# Tuning a minibinder against glutathione transferase

The starting design was a 73-residue, four-helix minibinder set against glutathione transferase.

Target sequence, possibly a single domain: MKLYEMASAPNPRRVRMFLAEKGLLDKVERIEIDLAKGENLSDDFSSKNPMKKVPVLELDDGSCISETTAICRYFEEQYPDSPSLLGDNANEKAIIEQWTRWIDFYLFTPIGMGFQHTSGYFKDRMNPIKEWGEDSIKAAIKFLDFLEQHLKDNEFIAYGRFTAADINAFCSVDFGKVVKLRVDDSRPHLKAWYEKIQARPSASV

Starting binder: GYKELALEYAKRMDGFPPLKKAFLDYVEEYARDVGSGEEDEEELEEALPLIVYLFSYYLSEEDEEEYRRRERQ

The two are predicted to dock like this:
Amino acid sequence: MKLYEMASAPNPRRVRMFLAEKGLLDKVERIEIDLAKGENLSDDFSSKNPMKKVPVLELDDGSCISETTAICRYFEEQYPDSPSLLGDNANEKAIIEQWTRWIDFYLFTPIGMGFQHTSGYFKDRMNPIKEWGEDSIKAAIKFLDFLEQHLKDNEFIAYGRFTAADINAFCSVDFGKVVKLRVDDSRPHLKAWYEKIQARPSASV
Amino acid sequence: GYKELALEYAKRMDGFPPLKKAFLDYVEEYARDVGSGEEDEEELEEALPLIVYLFSYYLSEEDEEEYRRRERQ
């Protein structure tokens, strides 16, 4: 199988961390897509994912799966003997899915919108709306404050163990750098959790 | 450091001159905002790939058409 990625981008990193934690990273050939050169815009790459985004998983039959959670779910189901990261029963699966969606909607997306709409550098690319970007950054801050309170009483995001929710939160919290939302002593429980996840071997693959 | 890494990414953007300029201007502004200490430079170096990711997804329809036209040639 082939994993098309930009190795340092946040969403491909979620898939690599997931695979490394399951001992499945050797199941994929990693193929770098140079986003700065626009290689995601080629006819070849666009045929694999019409959204023109990384990551993309190409199966051995040539079929393609995009979206980080969809790719992770494929591996969770295809390798049931590997360590579970998406839950072992209906309740766990639902709660981990809930956290994944909360993080995507209330942290990752607002960070991106905050960057896009406040920078001013994208005027020839999009229609930036400054107030929308500012409100999006406030929404991201509110969710970071929520995570800080949550992690006072919880070792991990979703359960008393490491899951895909921790991977998603870790990559999304780190993405806050682009809008200058740092992991620092103002949120000490978030910082302690972040450093614990960062210390895992999978965080550096 | 971050200056060398930023120039490496900027060379990859040579096919998109307005994007390349916007990227370099943003990196310079970001560097002023985070400061000039060793820890500040390390933070900027870590942020650069995320900034490249964000800038690379905002190519215009005109840039997409130009890229595809060059690919066919």

Binder helix 3 formed the centre of the interface, laying Leu50, Tyr53, Leu54 and Phe55 on a nonpolar surface that included the target's Pro10, Phe115, Phe175 and Val178. Helix 2 ran past target Tyr121 and Lys180, while helices 1 and 4 flanked the target's stretch from Asp34 to Ser42.

All structures and binding changes here were computed, and none was checked by experiment. Each variant was built on and compared with the best design so far, called the reference.

## Met13 to Ile

Changing Met13 to Ile lowered computed binding, and the mutation was dropped. In helix 1, methionine had rested against target Ala36. A β-branched side chain may fit poorly there, but the variant could not be placed reliably, so its contacts were unknown.

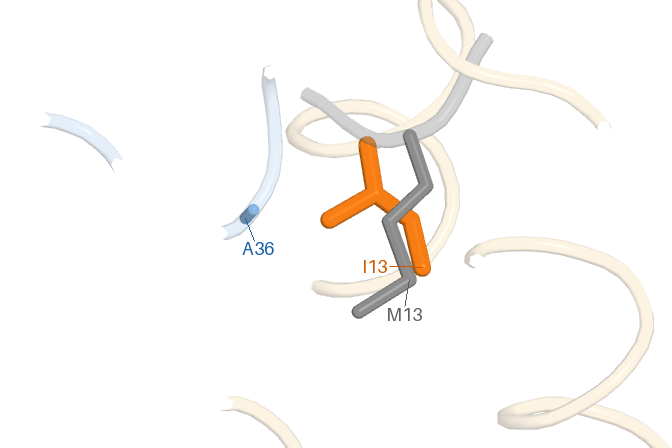
Met13 to Ile beside target Ala36, with the old side chain gray, the new one orange and the target blue. The close-ups each come from a single predicted structure, whose polar contacts are dashed; the text counts only contacts that most of the models share.

## Tyr58 to Phe

With Tyr58 to Phe, computed binding went up, making this the reference. The loop residue lost its hydrogen bond to target Gln116 but still lay against target Gln116, Phe122 and Met126. The hydroxyl may not have repaid the cost of shedding water, although a new salt bridge from binder Glu39 to target Arg182 could also have helped.

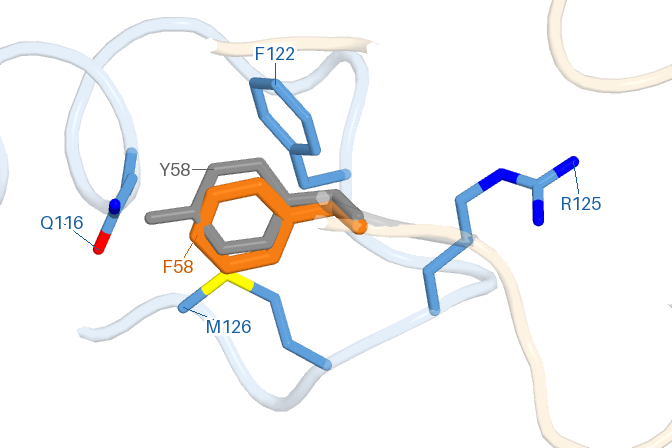
Tyr58 to Phe among target Gln116, Phe122, Arg125 and Met126.

## Arg12 to Lys

Arg12 to Lys left computed binding about level and was not kept. Both helix 1 side chains touched target Ala36 and Lys37. Lysine added a salt bridge to target Asp34, perhaps offset by the loss of one between binder Glu46 and target Lys177.

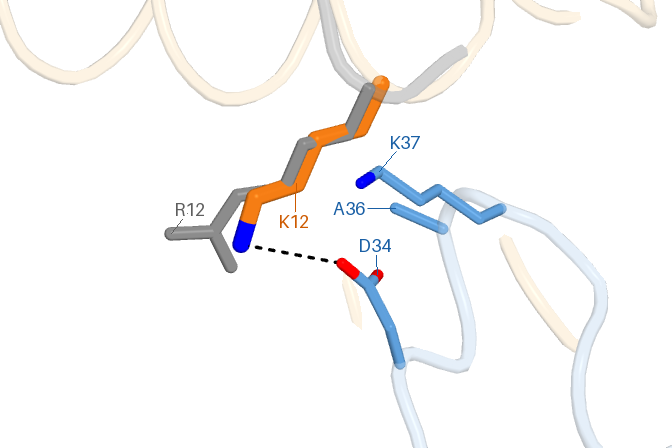
Arg12 to Lys near target Asp34, Ala36 and Lys37.

## Pro18 to Lys and Glu43 to Phe

Together, Pro18 to Lys and Glu43 to Phe raised computed binding, and both entered the reference. Position 18, in helix 2, only grazed the target before and after. In helix 3, position 43 traded a salt bridge with target Arg182 for packing against target Lys177, Lys180 and Arg182. Lysine and arginine have long hydrocarbon stems that can support a ring, though neither mutation was tested alone.

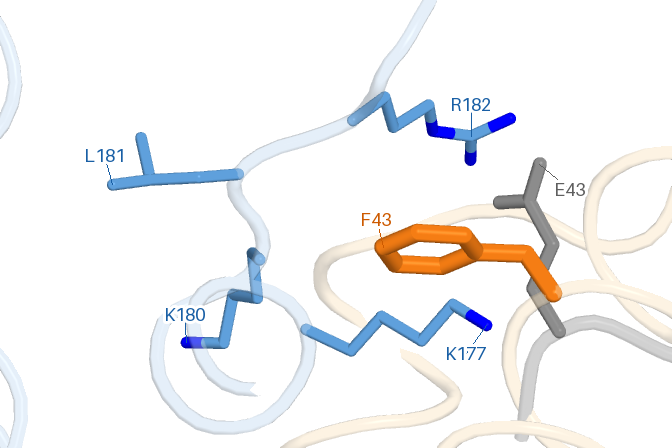
Glu43 to Phe beside target Lys177, Lys180, Leu181 and Arg182.

## Phe16 to Met

Computed binding hardly moved with Phe16 to Met, so phenylalanine stayed. Its ring had reached from a loop to target Lys37 and Gly38. Methionine held only the Lys37 contact, which apparently sufficed alongside shifts elsewhere.

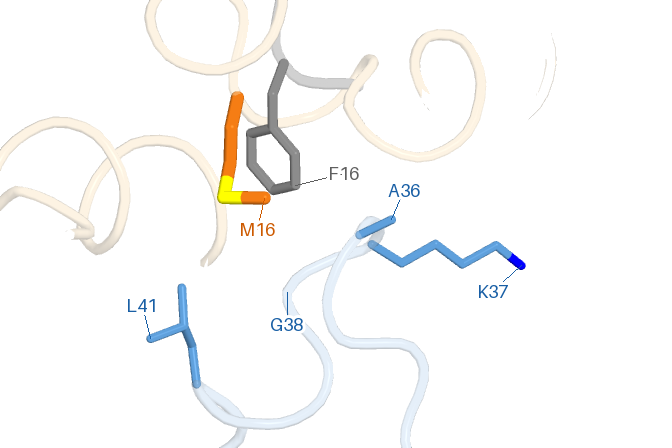
Phe16 to Met near target Ala36, Lys37, Gly38 and Leu41.

## Leu54 to Ala

Leu54 to Ala sent computed binding up and was carried forward. Leucine had touched target Phe115, Phe175 and Val178, whereas alanine reached only Phe115. Lost packing would not itself explain a gain. The smaller residue may have let helix 3 settle differently, as new contacts from binder Leu50 to target Asp174 and binder Leu19 to target Tyr121 suggested.

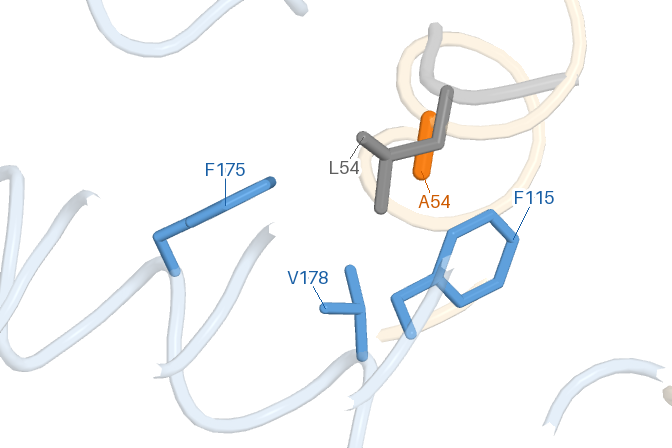
Leu54 to Ala facing target Phe115, Phe175 and Val178.

## Tyr30 to Phe

Tyr30 to Phe made little difference to computed binding, and the reference stood. This helix 2 ring stayed against target Lys180 but lost its hydrogen bond to the backbone of target Lys177, suggesting that the hydroxyl was dispensable.

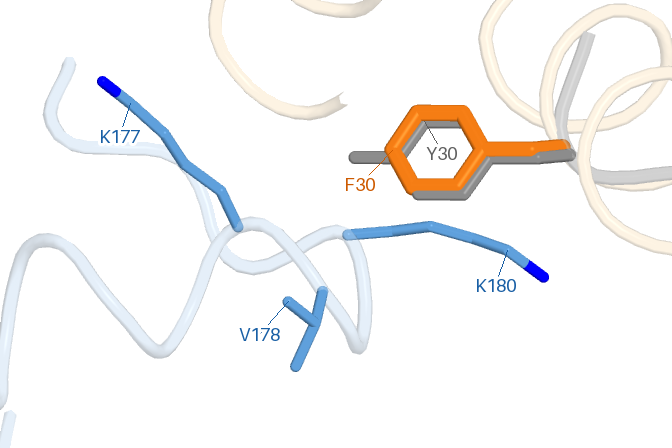
Tyr30 to Phe beside target Lys177, Val178 and Lys180.

## Ala47 to Ser and Tyr57 to Glu

Computed binding held steady when Ala47 to Ser accompanied Tyr57 to Glu, and this helix 3 pair was set aside. Serine only brushed target Lys177, where alanine had packed. Glutamate formed a salt bridge with target Lys53, replacing tyrosine's packing and backbone hydrogen bond. The mutations could each have been neutral, or could have cancelled.

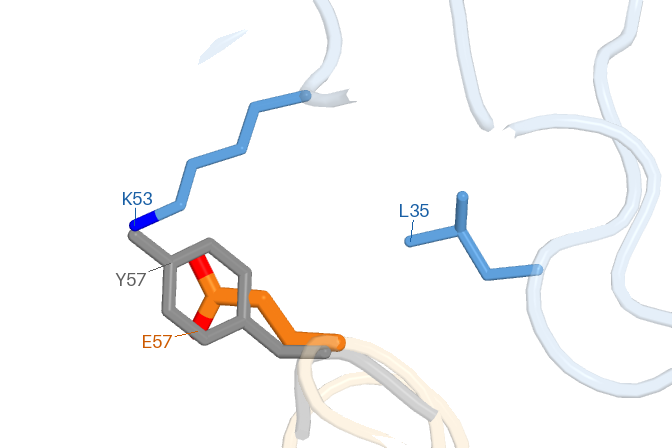
Tyr57 to Glu near target Leu35 and Lys53.

## Phe16 to Leu

Phe16 to Leu brought computed binding down and was discarded. Leucine merely skimmed target Ala36, Lys37 and Gly38, and binder Arg12 lost a salt bridge to target Asp34. A flat ring or flexible methionine may reach this surface more easily than branched leucine.

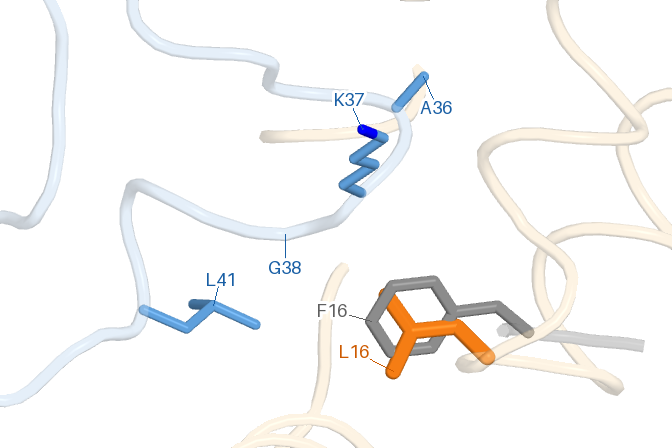
Phe16 to Leu beside target Ala36, Lys37, Gly38 and Leu41.

## Glu71 to Thr

After Glu71 to Thr, computed binding was essentially unchanged, and glutamate stayed. Neither residue made lasting contact with the target from this spot in helix 4, which probably explained the indifference.

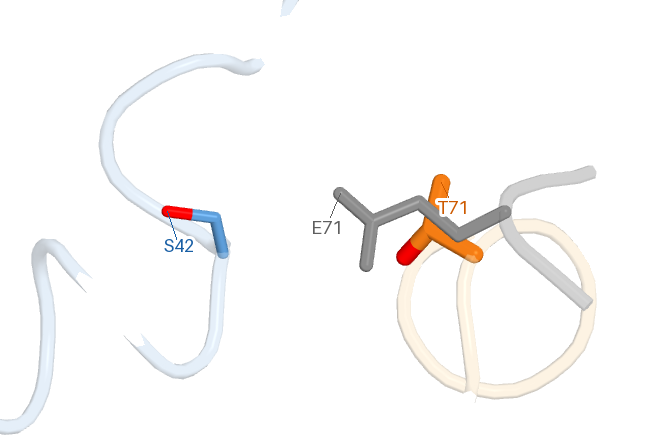
Glu71 to Thr, shown with target Ser42.

## Tyr57 to Glu

On its own, Tyr57 to Glu raised computed binding and gave a new reference. Glutamate again replaced the ring's contacts with a salt bridge to positively charged target Lys53. Elsewhere, binder Lys18 gained packing against target Tyr121 and a salt bridge to target Asp124. By inference, Ser47 had masked the benefit in the earlier pair.

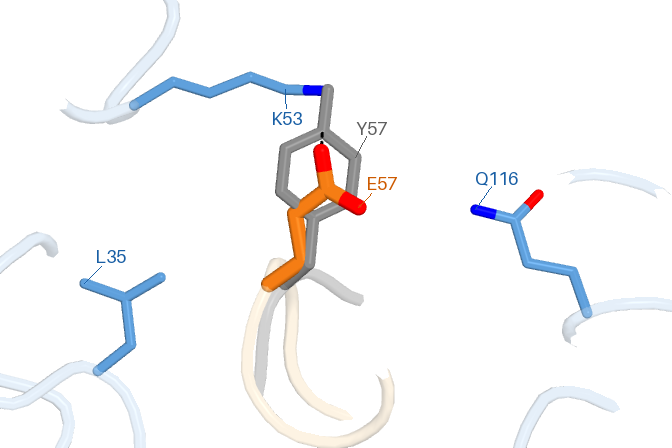
Tyr57 to Glu among target Leu35, Lys53 and Gln116.

## Phe43 to Asp and Asp63 to Met

Computed binding fell sharply with Phe43 to Asp plus Asp63 to Met, and neither was kept. Phenylalanine had spanned target Lys177, Lys180, Leu181 and Arg182, while aspartate reached only Arg182, forming a salt bridge. In helix 4, position 63 gave up a hydrogen bond to target Tyr121 for glancing contacts with target Leu35, Gly38 and Leu41. Either loss, or both, could have caused the fall.

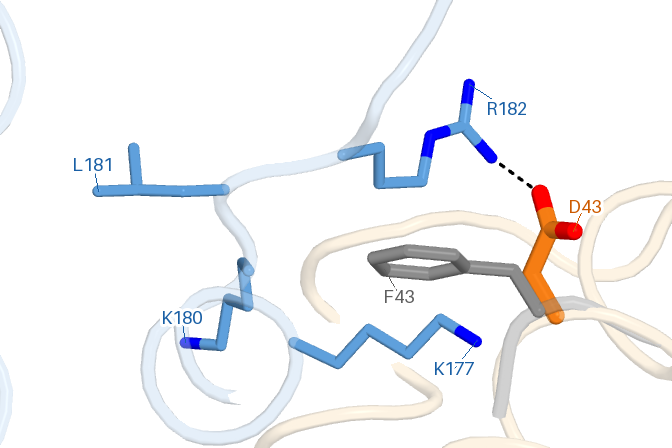
Phe43 to Asp beside target Lys177, Lys180, Leu181 and Arg182.

## Phe43 to Tyr

Phe43 to Tyr kept computed binding about the same and was not adopted. Tyrosine still lay against target Lys177 and Arg182, though no longer against Lys180 or Leu181. Either aromatic ring appeared to suit this patch.

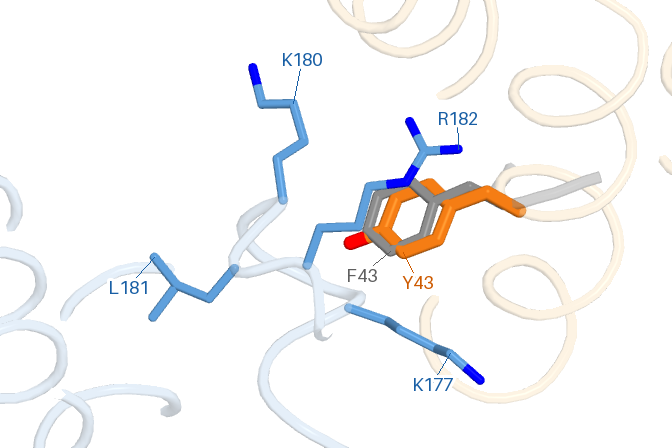
Phe43 to Tyr near target Lys177, Lys180, Leu181 and Arg182.

## Ser56 to Tyr and Phe58 to Thr

Combining Ser56 to Tyr with Phe58 to Thr drove computed binding far down, so the reference remained. Near the end of helix 3, tyrosine touched target Leu35 and Ala36, as serine had. Threonine retained target Phe122 and made a backbone hydrogen bond to target Arg125, but lost the ring's packing against target Gln116 and Arg125. Crowding at 56 and unfilled space at 58 were both plausible causes.

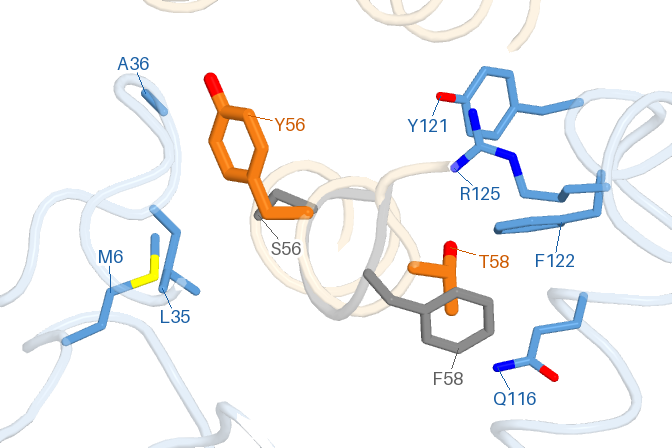
Ser56 to Tyr and Phe58 to Thr, with target residues including Leu35, Ala36, Gln116, Phe122 and Arg125.

## Tyr26 to Phe

Computed binding stayed roughly level with Tyr26 to Phe, and tyrosine was retained. The helix 2 ring still met target Phe115 but lost its contact with target Ser119 and its hydrogen bond to the backbone of target Val178. As at position 30, the hydroxyl seemed to add little.

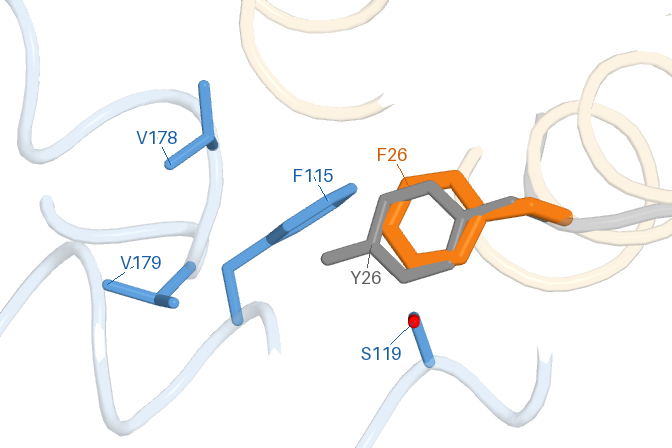
Tyr26 to Phe among target Phe115, Ser119, Val178 and Val179.

## Ala47 to Gln

Ala47 to Gln caused a large drop in computed binding and was rejected. Both residues touched target Lys177, but binder Val34 and Phe43 now lost contact with target Lys180, and Phe43 also left target Leu181. Glutamine's length may have disturbed these neighbours. Since small serine had also seemed unfavorable, polarity may have mattered too.

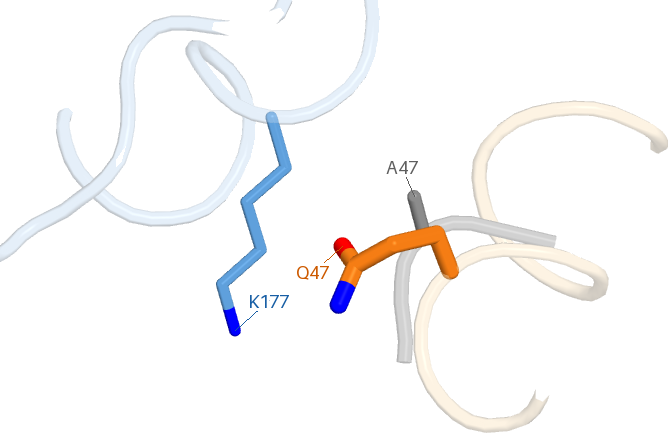
Ala47 to Gln beside target Lys177.

## The final design and what the target wants

The best design came from the single Tyr57 to Glu variant, which also carried Tyr58 to Phe, Pro18 to Lys, Glu43 to Phe and Leu54 to Ala. Its computed binding was far above the starting design's, and its interface was predicted with confidence.

Final binder: GYKELALEYAKRMDGFPKLKKAFLDYVEEYARDVGSGEEDEEFLEEALPLIVYAFSEFLSEEDEEEYRRRERQ

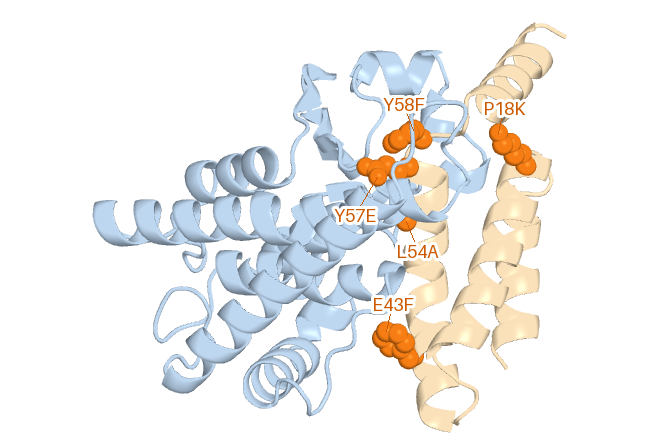
The final complex, with the target pale blue, the binder pale orange and side chains that differ from the start as orange spheres.

The predictions favored a largely nonpolar centre, with binder Leu50 and Tyr53 against target Phe175, and binder Phe55 and a small Ala54 against target Phe115. Beside it, they preferred glutamate at binder position 57 for target Lys53, and phenylalanine at 58 for target Gln116 and Phe122. At the target's basic patch from Lys177 to Arg182, the best designs had an aromatic ring at binder position 43 and a small, nonpolar alanine at 47. Binder positions 26 and 30 accepted tyrosine or phenylalanine, and 16 accepted phenylalanine or methionine.

The predictions argued against isoleucine at binder position 13, leucine at 16 and especially glutamine at 47. They also strongly disfavored both pairs that removed a ring at 43 or 58, although the accompanying mutations may have shared the blame.